# Side-chain swaps in a minibinder for an OmpR family regulator

The starting design is an 89-residue minibinder that lays two helices against a DNA-binding response regulator of the OmpR family from Sphingomonadales.

Target sequence, possibly a single domain of the protein: MTFATSPARRSILIVEDEAMIAMMLEEFLETLGHQVRGVAATLTEARDRVRDGGFDLAILDCHLDGEEVWPIAEMLDRADIPFILSSGGAMDEVPAPFAGRPMLAKPYTIGTISDILAASGEK

Starting binder sequence: MIILDIEKFPGGLFELKVKSKNISPRLLARLESLLYAFVESAEDIELTDEEIKEKAIKYIQEFVKEKQGVDVPAKNIEVRIKHGKHPHN

This is the structural model for those sequences.
């Protein structure tokens, strides 16, 4: 039988340019039993991290360092790595290819993170 | 001097306010929103008041460093937590 009685531990890449948010998210994820593979604050860092791999889920801020995150989302799709989008409360237009992806509204709580991770892990 | 006031009530309810002469009202509102999410989560996982204060100081330091380029010493951040009877809303 599986060990489904406890949440599956994920290795997670955080793509977030606001350091306080990234720090809070890292702590919440670790409290939930997950590993944070790394934090990328810029598009360049995010590309490098996706190319290097070593994670099985990404959380992508829709506004990264004043740039759009969609090239990173395309890379993740090509690598068959699931991701969750994060929005800062402004209504962002999500391109049609990504419109159905799971979305977290900032600011996060440990409860909203737990819920979206459980839903994302059901596949 | 940055002051974070938190008033906790039974049932995991709380109110919070950030005061600072050196942070714009727009940035204060954003900082309050982020700290509110932290405290809500801290209540859910039952962090002690001491743990909340320690983490809040670090979060405030990081916010100010990123938004204003200033390294605020911990001694210039006061976190005050009190326990009330019921919310004032």
């Amino acid at each position: 039988m599986t060990f489904a009685t406890s949440p599956a531990r994920r290795s997670i890449l955080i793509v977030e340019d606001e350091a306080m948010i990234a720090m809070m998210l890292e702590e919440f994820l670790e409290t939930l039993g997950h590993q944070v593979r790394g934090v990328a604050a810029t598009l360049t860092e995010a590309r490098d991290r996706v190319r290097d791999g070593g994670f099985d889920l990404a959380i992508l801020d829709c506004h990264l360092d004043g740039e759009e995150v969609w090239p990173i989302a395309e890379m993740l799709d090509r690598a068959d790595i699931p991701f969750i989008l994060s929005s800062g409360g402004a209504m962002d237009e999500v391109p049609a290819p990504f419109a159905g992806r799971p979305m977290l509204a900032k600011p996060y709580t440990i409860g909203t993170i737990s819920d979206i991770l459980a839903a994302s892990g059901e596949k | 001097m940055i002051i974070l006031d938190i008033e906790k009530f039974p049932g995991g309810l709380f109110e919070l306010k950030v005061k600072s002469k050196n942070i714009s009202p727009r940035l204060l509102a954003r900082l309050e929103s982020l700290l509110y999410a932290f405290v809500e989560s801290a209540e859910d996982i039952e962090l002690t008041d001491e743990e909340i204060k320690e983490k809040a100081i670090k979060y405030i330091q990081e916010f100010v460093k990123e938004k204003q380029g200033v390294d605020v010493p911990a001694k210039n951040i006061e976190v005050r937590i009190k326990h009330g009877k019921h919310p004032h809303n």

Binder helix 1 runs from target E18, past M20 and I21, to P107, F28 and I110. Helix 2 lies alongside it, facing target E18, A19, M20, M23, M24 and E27.

All structures and outcomes here come from computational prediction, not from laboratory measurement. Each variant makes a swap in the running best, initially the starting design, and is compared with it.

## 1. K19R

Binder K19 sits on strand 2 and has no steady contact with the target. Arginine keeps its positive charge in a broader end group.

The predicted stability of the complex is essentially unchanged, and K19 stays. R19 makes no steady contact either, which probably explains why the choice matters so little.

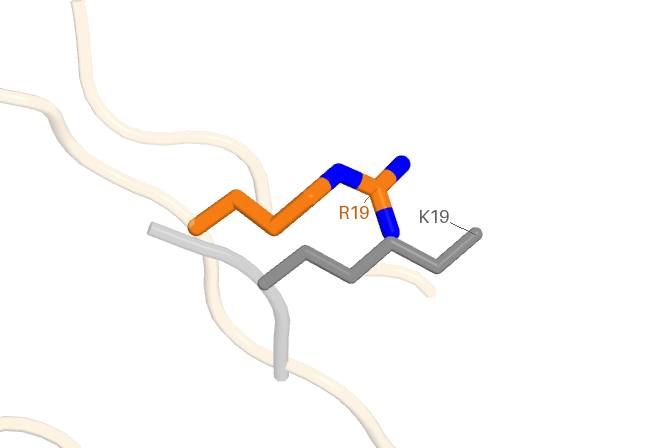
K19R, with no target residue near enough to draw; close-ups show the old side chain in gray, the new one in orange and target residues in blue. The close-ups each come from a single predicted structure, whose polar contacts are dashed; the text follows the consensus of the predictions, so the two can differ.

## 2. Y59M

On helix 2, binder Y59 rests against target M20, M23 and M24 and hydrogen-bonds to E27. This variant trades it for methionine.

The swap is predicted to destabilize the complex severely and is dropped. The variant cannot be placed reliably on the target, so its contacts are unknown. A slender, flexible methionine probably replaces neither the ring's broad packing surface nor its hydroxyl.

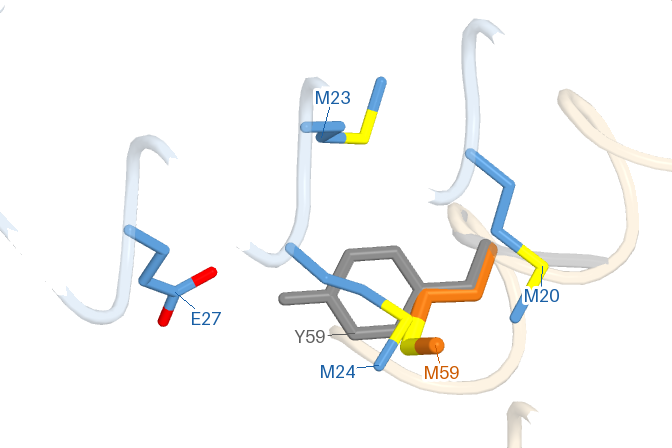
Y59M laid onto the earlier design's pose, with target M20, M23, M24 and E27.

## 3. L34D

Aspartate replaces binder L34, a helix 1 residue that lies against target M20 and I21.

A large destabilization is predicted, so leucine remains. No dependable bound arrangement emerges. A likely cause is that a carboxylate facing these nonpolar side chains would have to shed water without gaining a polar partner.

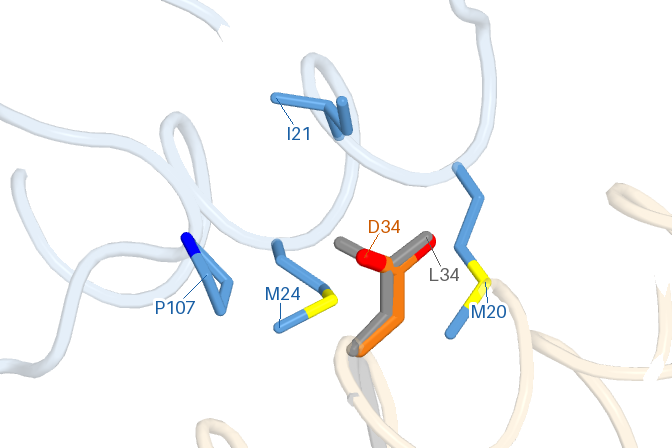
L34D superimposed on the earlier design's pose, with target M20, I21, M24 and P107.

## 4. E66Q

Binder E66, on helix 2, touches target E18 and A19 and hydrogen-bonds to the A19 backbone. Glutamine has nearly the same shape but no charge.

This swap is predicted to stabilize the complex and joins the running best. Q66 keeps those contacts and adds a hydrogen bond to the backbone of target D17. The amide can donate as well as accept hydrogen bonds, and losing the negative charge probably also eases repulsion from D17 and E18.

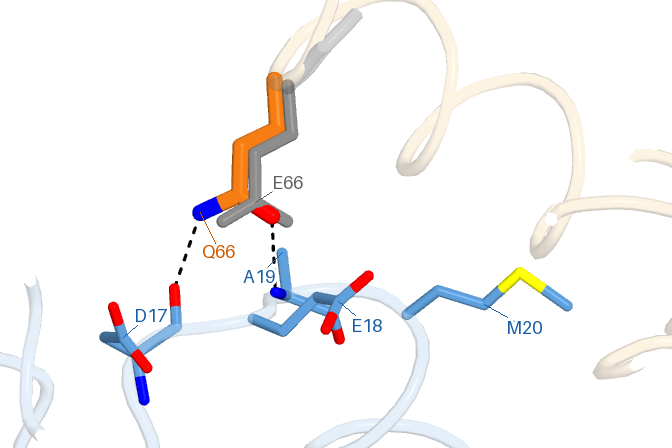
E66Q beside target D17, E18, A19 and M20.

## 5. E62V

One turn earlier on helix 2, binder E62 leans on target A19 and M23. Here it becomes valine.

The complex is predicted to be more stable, and the running best now carries E62V+E66Q. V62 still meets A19 and M23 and also reaches target M20. A compact hydrocarbon side chain plausibly suits this nonpolar patch better than a charged one.

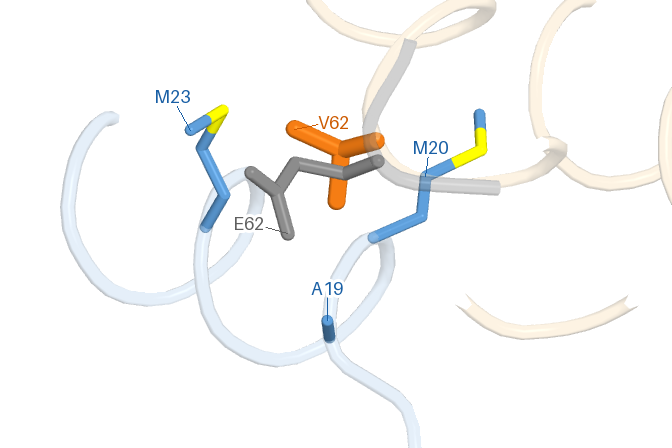
E62V with target A19, M20 and M23.

## 6. Q66I

Binder Q66 hydrogen-bonds to the target backbone at D17 and A19 while touching E18 and A19. This variant substitutes the branched, nonpolar isoleucine.

The prediction is a sharply destabilized complex, and glutamine is retained. The binder's placement becomes uncertain, but isoleucine's side chain cannot form hydrogen bonds, so losing that hold on the target backbone is a reasonable explanation.

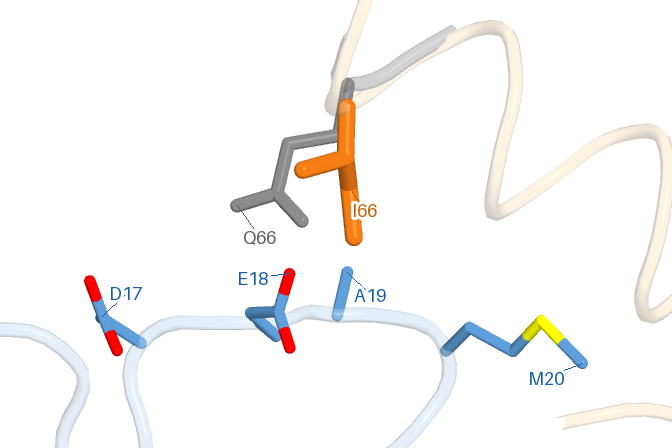
Q66I overlaid on the earlier design's pose, with target D17, E18, A19 and M20.

## 7. L35K

Binder L35, on helix 1, is one of the nonpolar residues surrounding target M20. Lysine puts a positive charge there.

The swap is predicted to destabilize the complex greatly and is not kept. The modelled pose is too uncertain for contacts to be read from it. As with L34D, a charge probably fits poorly in the hydrophobic surroundings of M20.

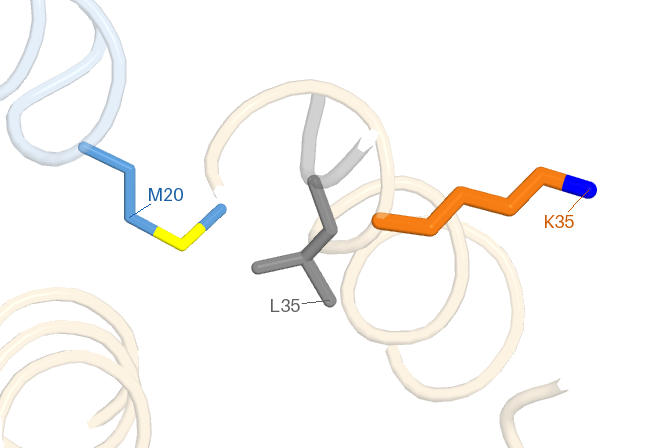
L35K next to target M20.

## 8. L35W

The same binder leucine, in contact with target M20, now becomes tryptophan, which is largely nonpolar but much bulkier.

Tryptophan is also predicted to be strongly destabilizing, so L35 stays. W35 still touches M20, but contacts shift elsewhere. Binder F38 gains packing against target F28 and binder K55 against E27, while binder Y59 loses its packing against E27 and V62 loses M20. The large ring seems to disturb the fit, suggesting that size matters here as well as polarity.

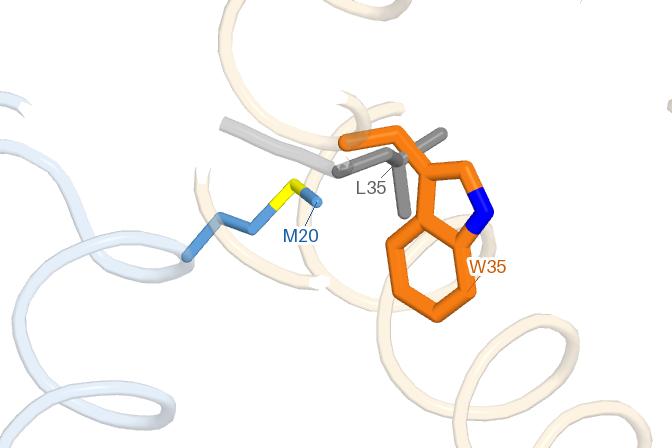
L35W next to target M20.

## 9. Q66K

Lysine replaces binder Q66, the hydrogen-bond partner of the target's D17 and A19 backbone, bringing a positive charge near acidic D17 and E18.

Predicted stability falls steeply, and the running best is unchanged. K66 keeps the bond to D17 but loses both the bond to A19 and the packing against E18 and A19. Lysine can only donate hydrogen bonds, and its complementary charge apparently does not make up for glutamine's fit.

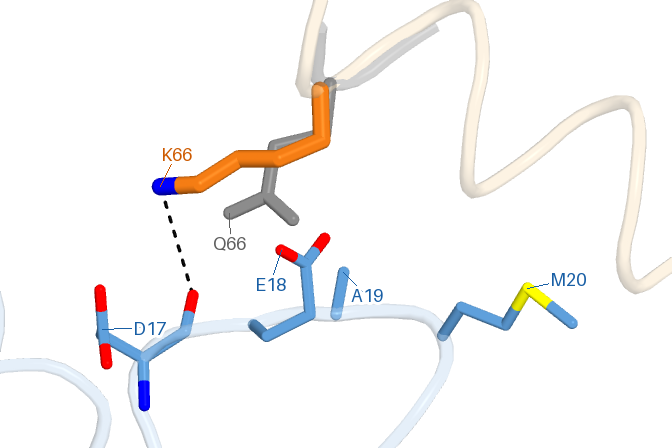
Q66K with target D17, E18, A19 and M20.

## 10. F38M

Binder F38, on helix 1, only grazes target M24 and F28. This variant exchanges its ring for a methionine side chain.

The swap is predicted to destabilize the complex substantially and is set aside. M38 just brushes M24, and binder S41 loses its packing against target I110. The faint direct contacts do not explain so large an effect. The ring may help position this part of helix 1.

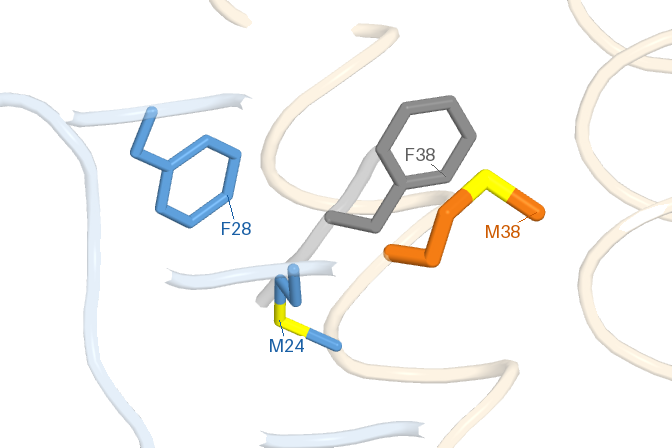
F38M near target M24 and F28.

## 11. Q66L

Leucine takes the place of binder Q66. It is similar in size but lacks the amide that bonds to the target backbone at D17 and A19.

A far less stable complex is predicted, so Q66 remains. There is no trustworthy pose to inspect. Since leucine and isoleucine branch differently yet fare alike, the missing polar group is a likelier cause than a particular shape.

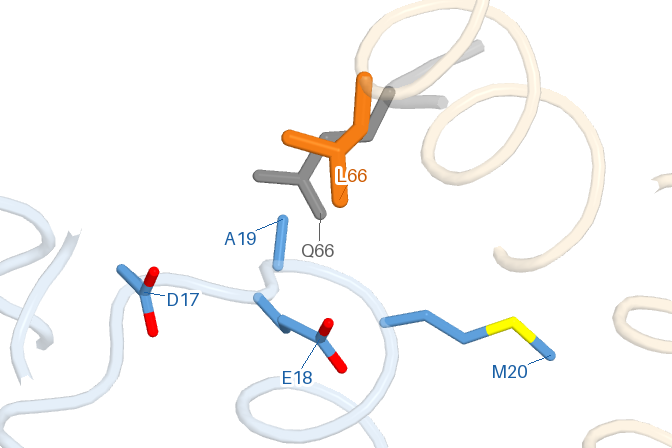
Q66L with target D17, E18, A19 and M20.

## 12. K55Y

Binder K55, on helix 2, forms a salt bridge with target E27. Tyrosine offers an uncharged aromatic side chain instead.

This swap is predicted to destabilize the complex, though less drastically than the preceding one, and lysine is kept. Y55 lies against E27, but the salt bridge is gone. Simple contact with this glutamate appears to be worth less than pairing with its charge.

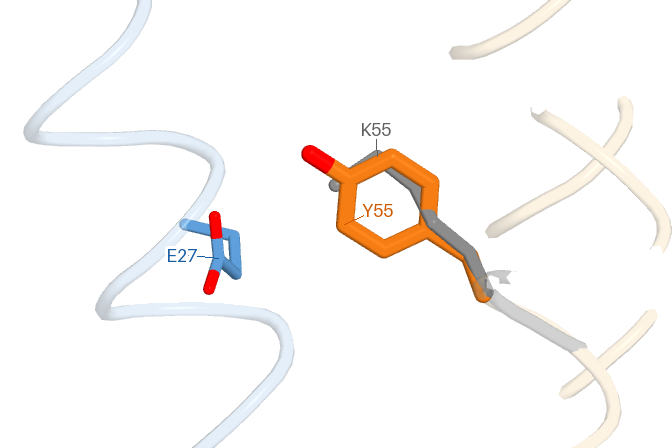
K55Y beside target E27.

## 13. R30H

On helix 1, binder R30 makes a salt bridge with target E18. It is swapped for histidine, which is shorter and usually neutral.

Histidine is predicted to stabilize the complex, making the running best R30H+E62V+E66Q. H30 both hydrogen-bonds to E18 and rests against it. Binder K67, already salt-bridged to E18, now packs against it too. A closer fit around this glutamate may outweigh the lost charge pair, particularly with K67 still supplying one.

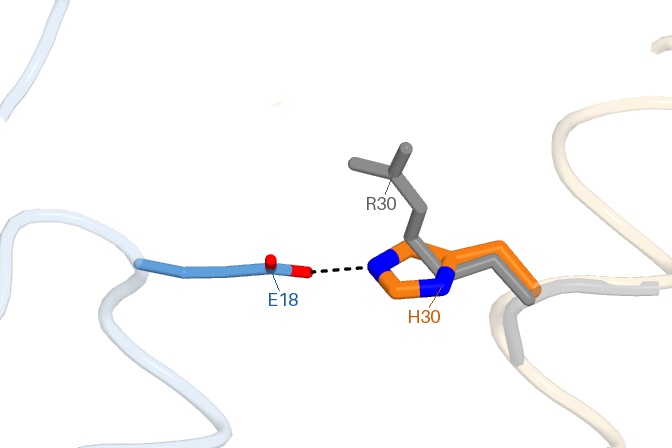
R30H beside target E18.

## 14. Q66Y

This variant puts tyrosine, a large ring with a polar tip, where binder Q66 touches target E18 and A19 and bonds to the D17 and A19 backbone.

The complex is predicted to lose much of its stability, and the swap is discarded. How the variant sits is unresolved. Tyrosine can form hydrogen bonds, but its rigid ring probably cannot bring the hydroxyl to where the amide sits.

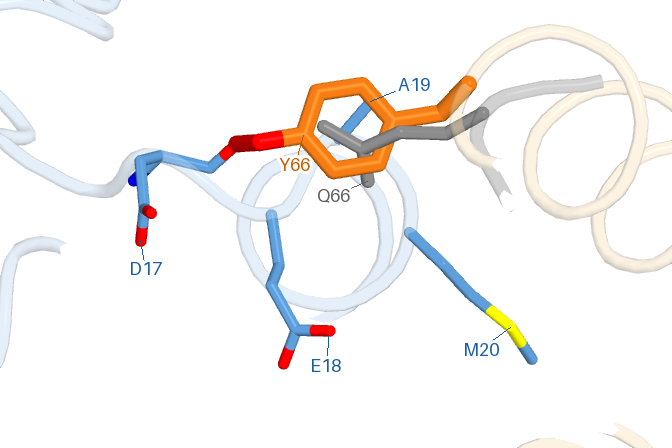
Q66Y with target D17, E18, A19 and M20.

## 15. S41A

Binder S41, on helix 1, nestles against target F28 and I110 and hydrogen-bonds to the I110 backbone. Alanine removes only its hydroxyl.

The predicted destabilization is large, so serine stays. A41 still touches F28 but loses both the hydrogen bond and the packing with I110. The hydroxyl likely anchors this stretch of the helix to the target.

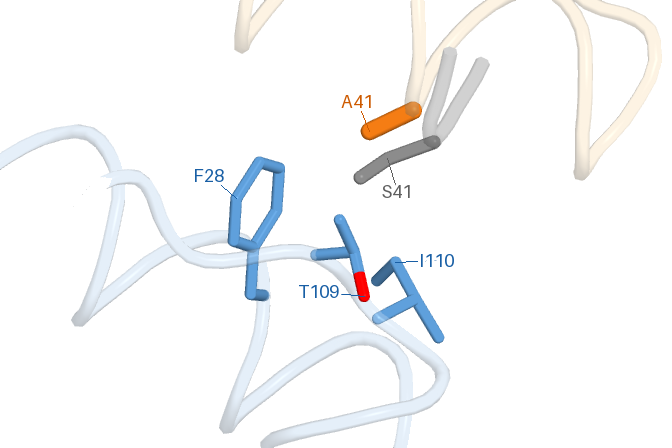
S41A with target F28, T109 and I110.

## 16. E50D

Binder E50 lies on helix 2 without any persistent target contact. Aspartate shortens it by one carbon and preserves the charge.

The swap is predicted to leave the complex about as stable as before and is not carried forward. D50 also has no lasting contact with the target, consistent with the lack of effect.

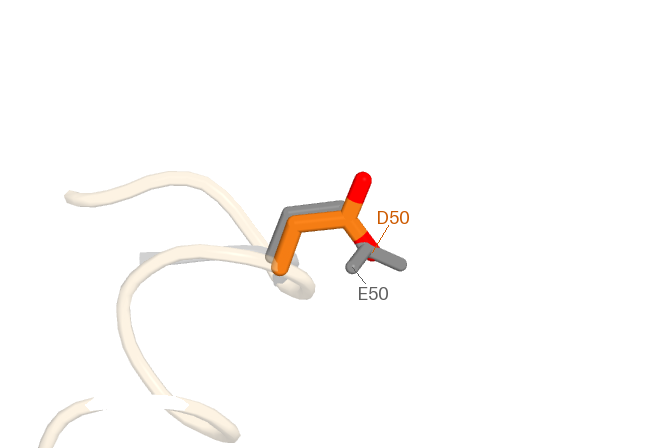
E50D, with no target residue close enough to be shown.

## 17. V62W

Binder V62 sits against target A19, M20 and M23. Tryptophan presents a much larger nonpolar surface to that patch.

This variant is predicted to destabilize the complex heavily, and valine is retained. The binder has no well-defined position on the target. The space that accommodates glutamate and favors valine is probably too tight for tryptophan's double ring.

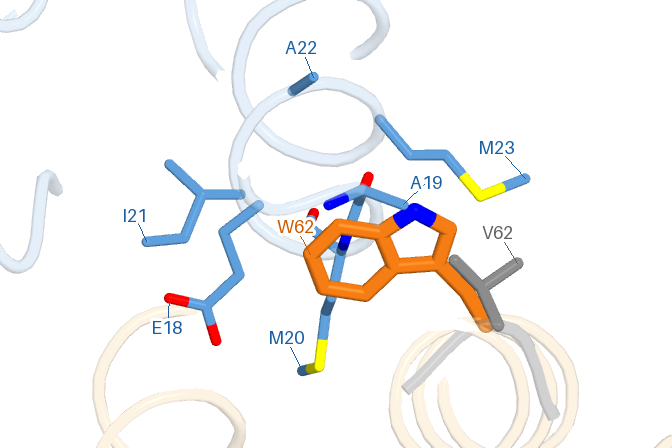
V62W laid onto the earlier design's pose, with target E18, A19, M20, I21, A22 and M23.

## The best design and what the target wants

The highest-ranked variant is R30H+E62V+E66Q. It is predicted to form a far more stable complex than the starting design, and its interface is modelled with confidence.

Final binder sequence: MIILDIEKFPGGLFELKVKSKNISPRLLAHLESLLYAFVESAEDIELTDEEIKEKAIKYIQVFVKQKQGVDVPAKNIEVRIKHGKHPHN

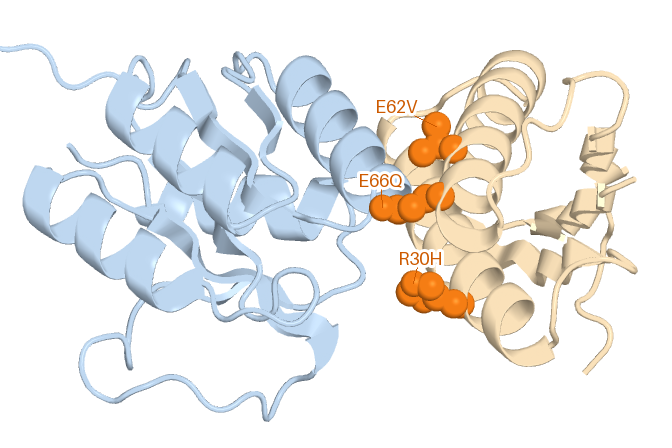
The whole final complex, with the target in pale blue, the binder in pale orange and the side chains changed by R30H+E62V+E66Q as orange spheres.

The predictions favor a closely fitted nonpolar surface around target M20, supplied by binder L31, L34, L35, Y59, V62 and F63. Among the residues compared, leucine is preferred at 34 and 35, a compact valine at 62, and at 59 a tyrosine that spans the target's methionines and hydrogen-bonds to E27. Phenylalanine is favored over methionine at binder position 38 despite its slight contact. Binder A37, I45 and K58 add packing against target P107, I110 and M23, respectively, though these positions, like 31, 63 and 67, are not varied here.

Around that center, the predictions favor well-placed polar groups. Binder Q66 bonds to the target backbone at D17 and A19, and binder S41 to the backbone at I110. Binder H30 and K67 engage target E18, while the positive charge of binder K55 pairs with target E27.

The binder changes to avoid, by these predictions, are charge at 34, 35 or 62, a bulky ring at 35 or 62, and loss of the ring at 38 or 59, the hydroxyl at 41 or the charge at 55. At 66, the acidic, basic, aliphatic and aromatic alternatives tried are all predicted to give a less stable complex than glutamine's neutral amide.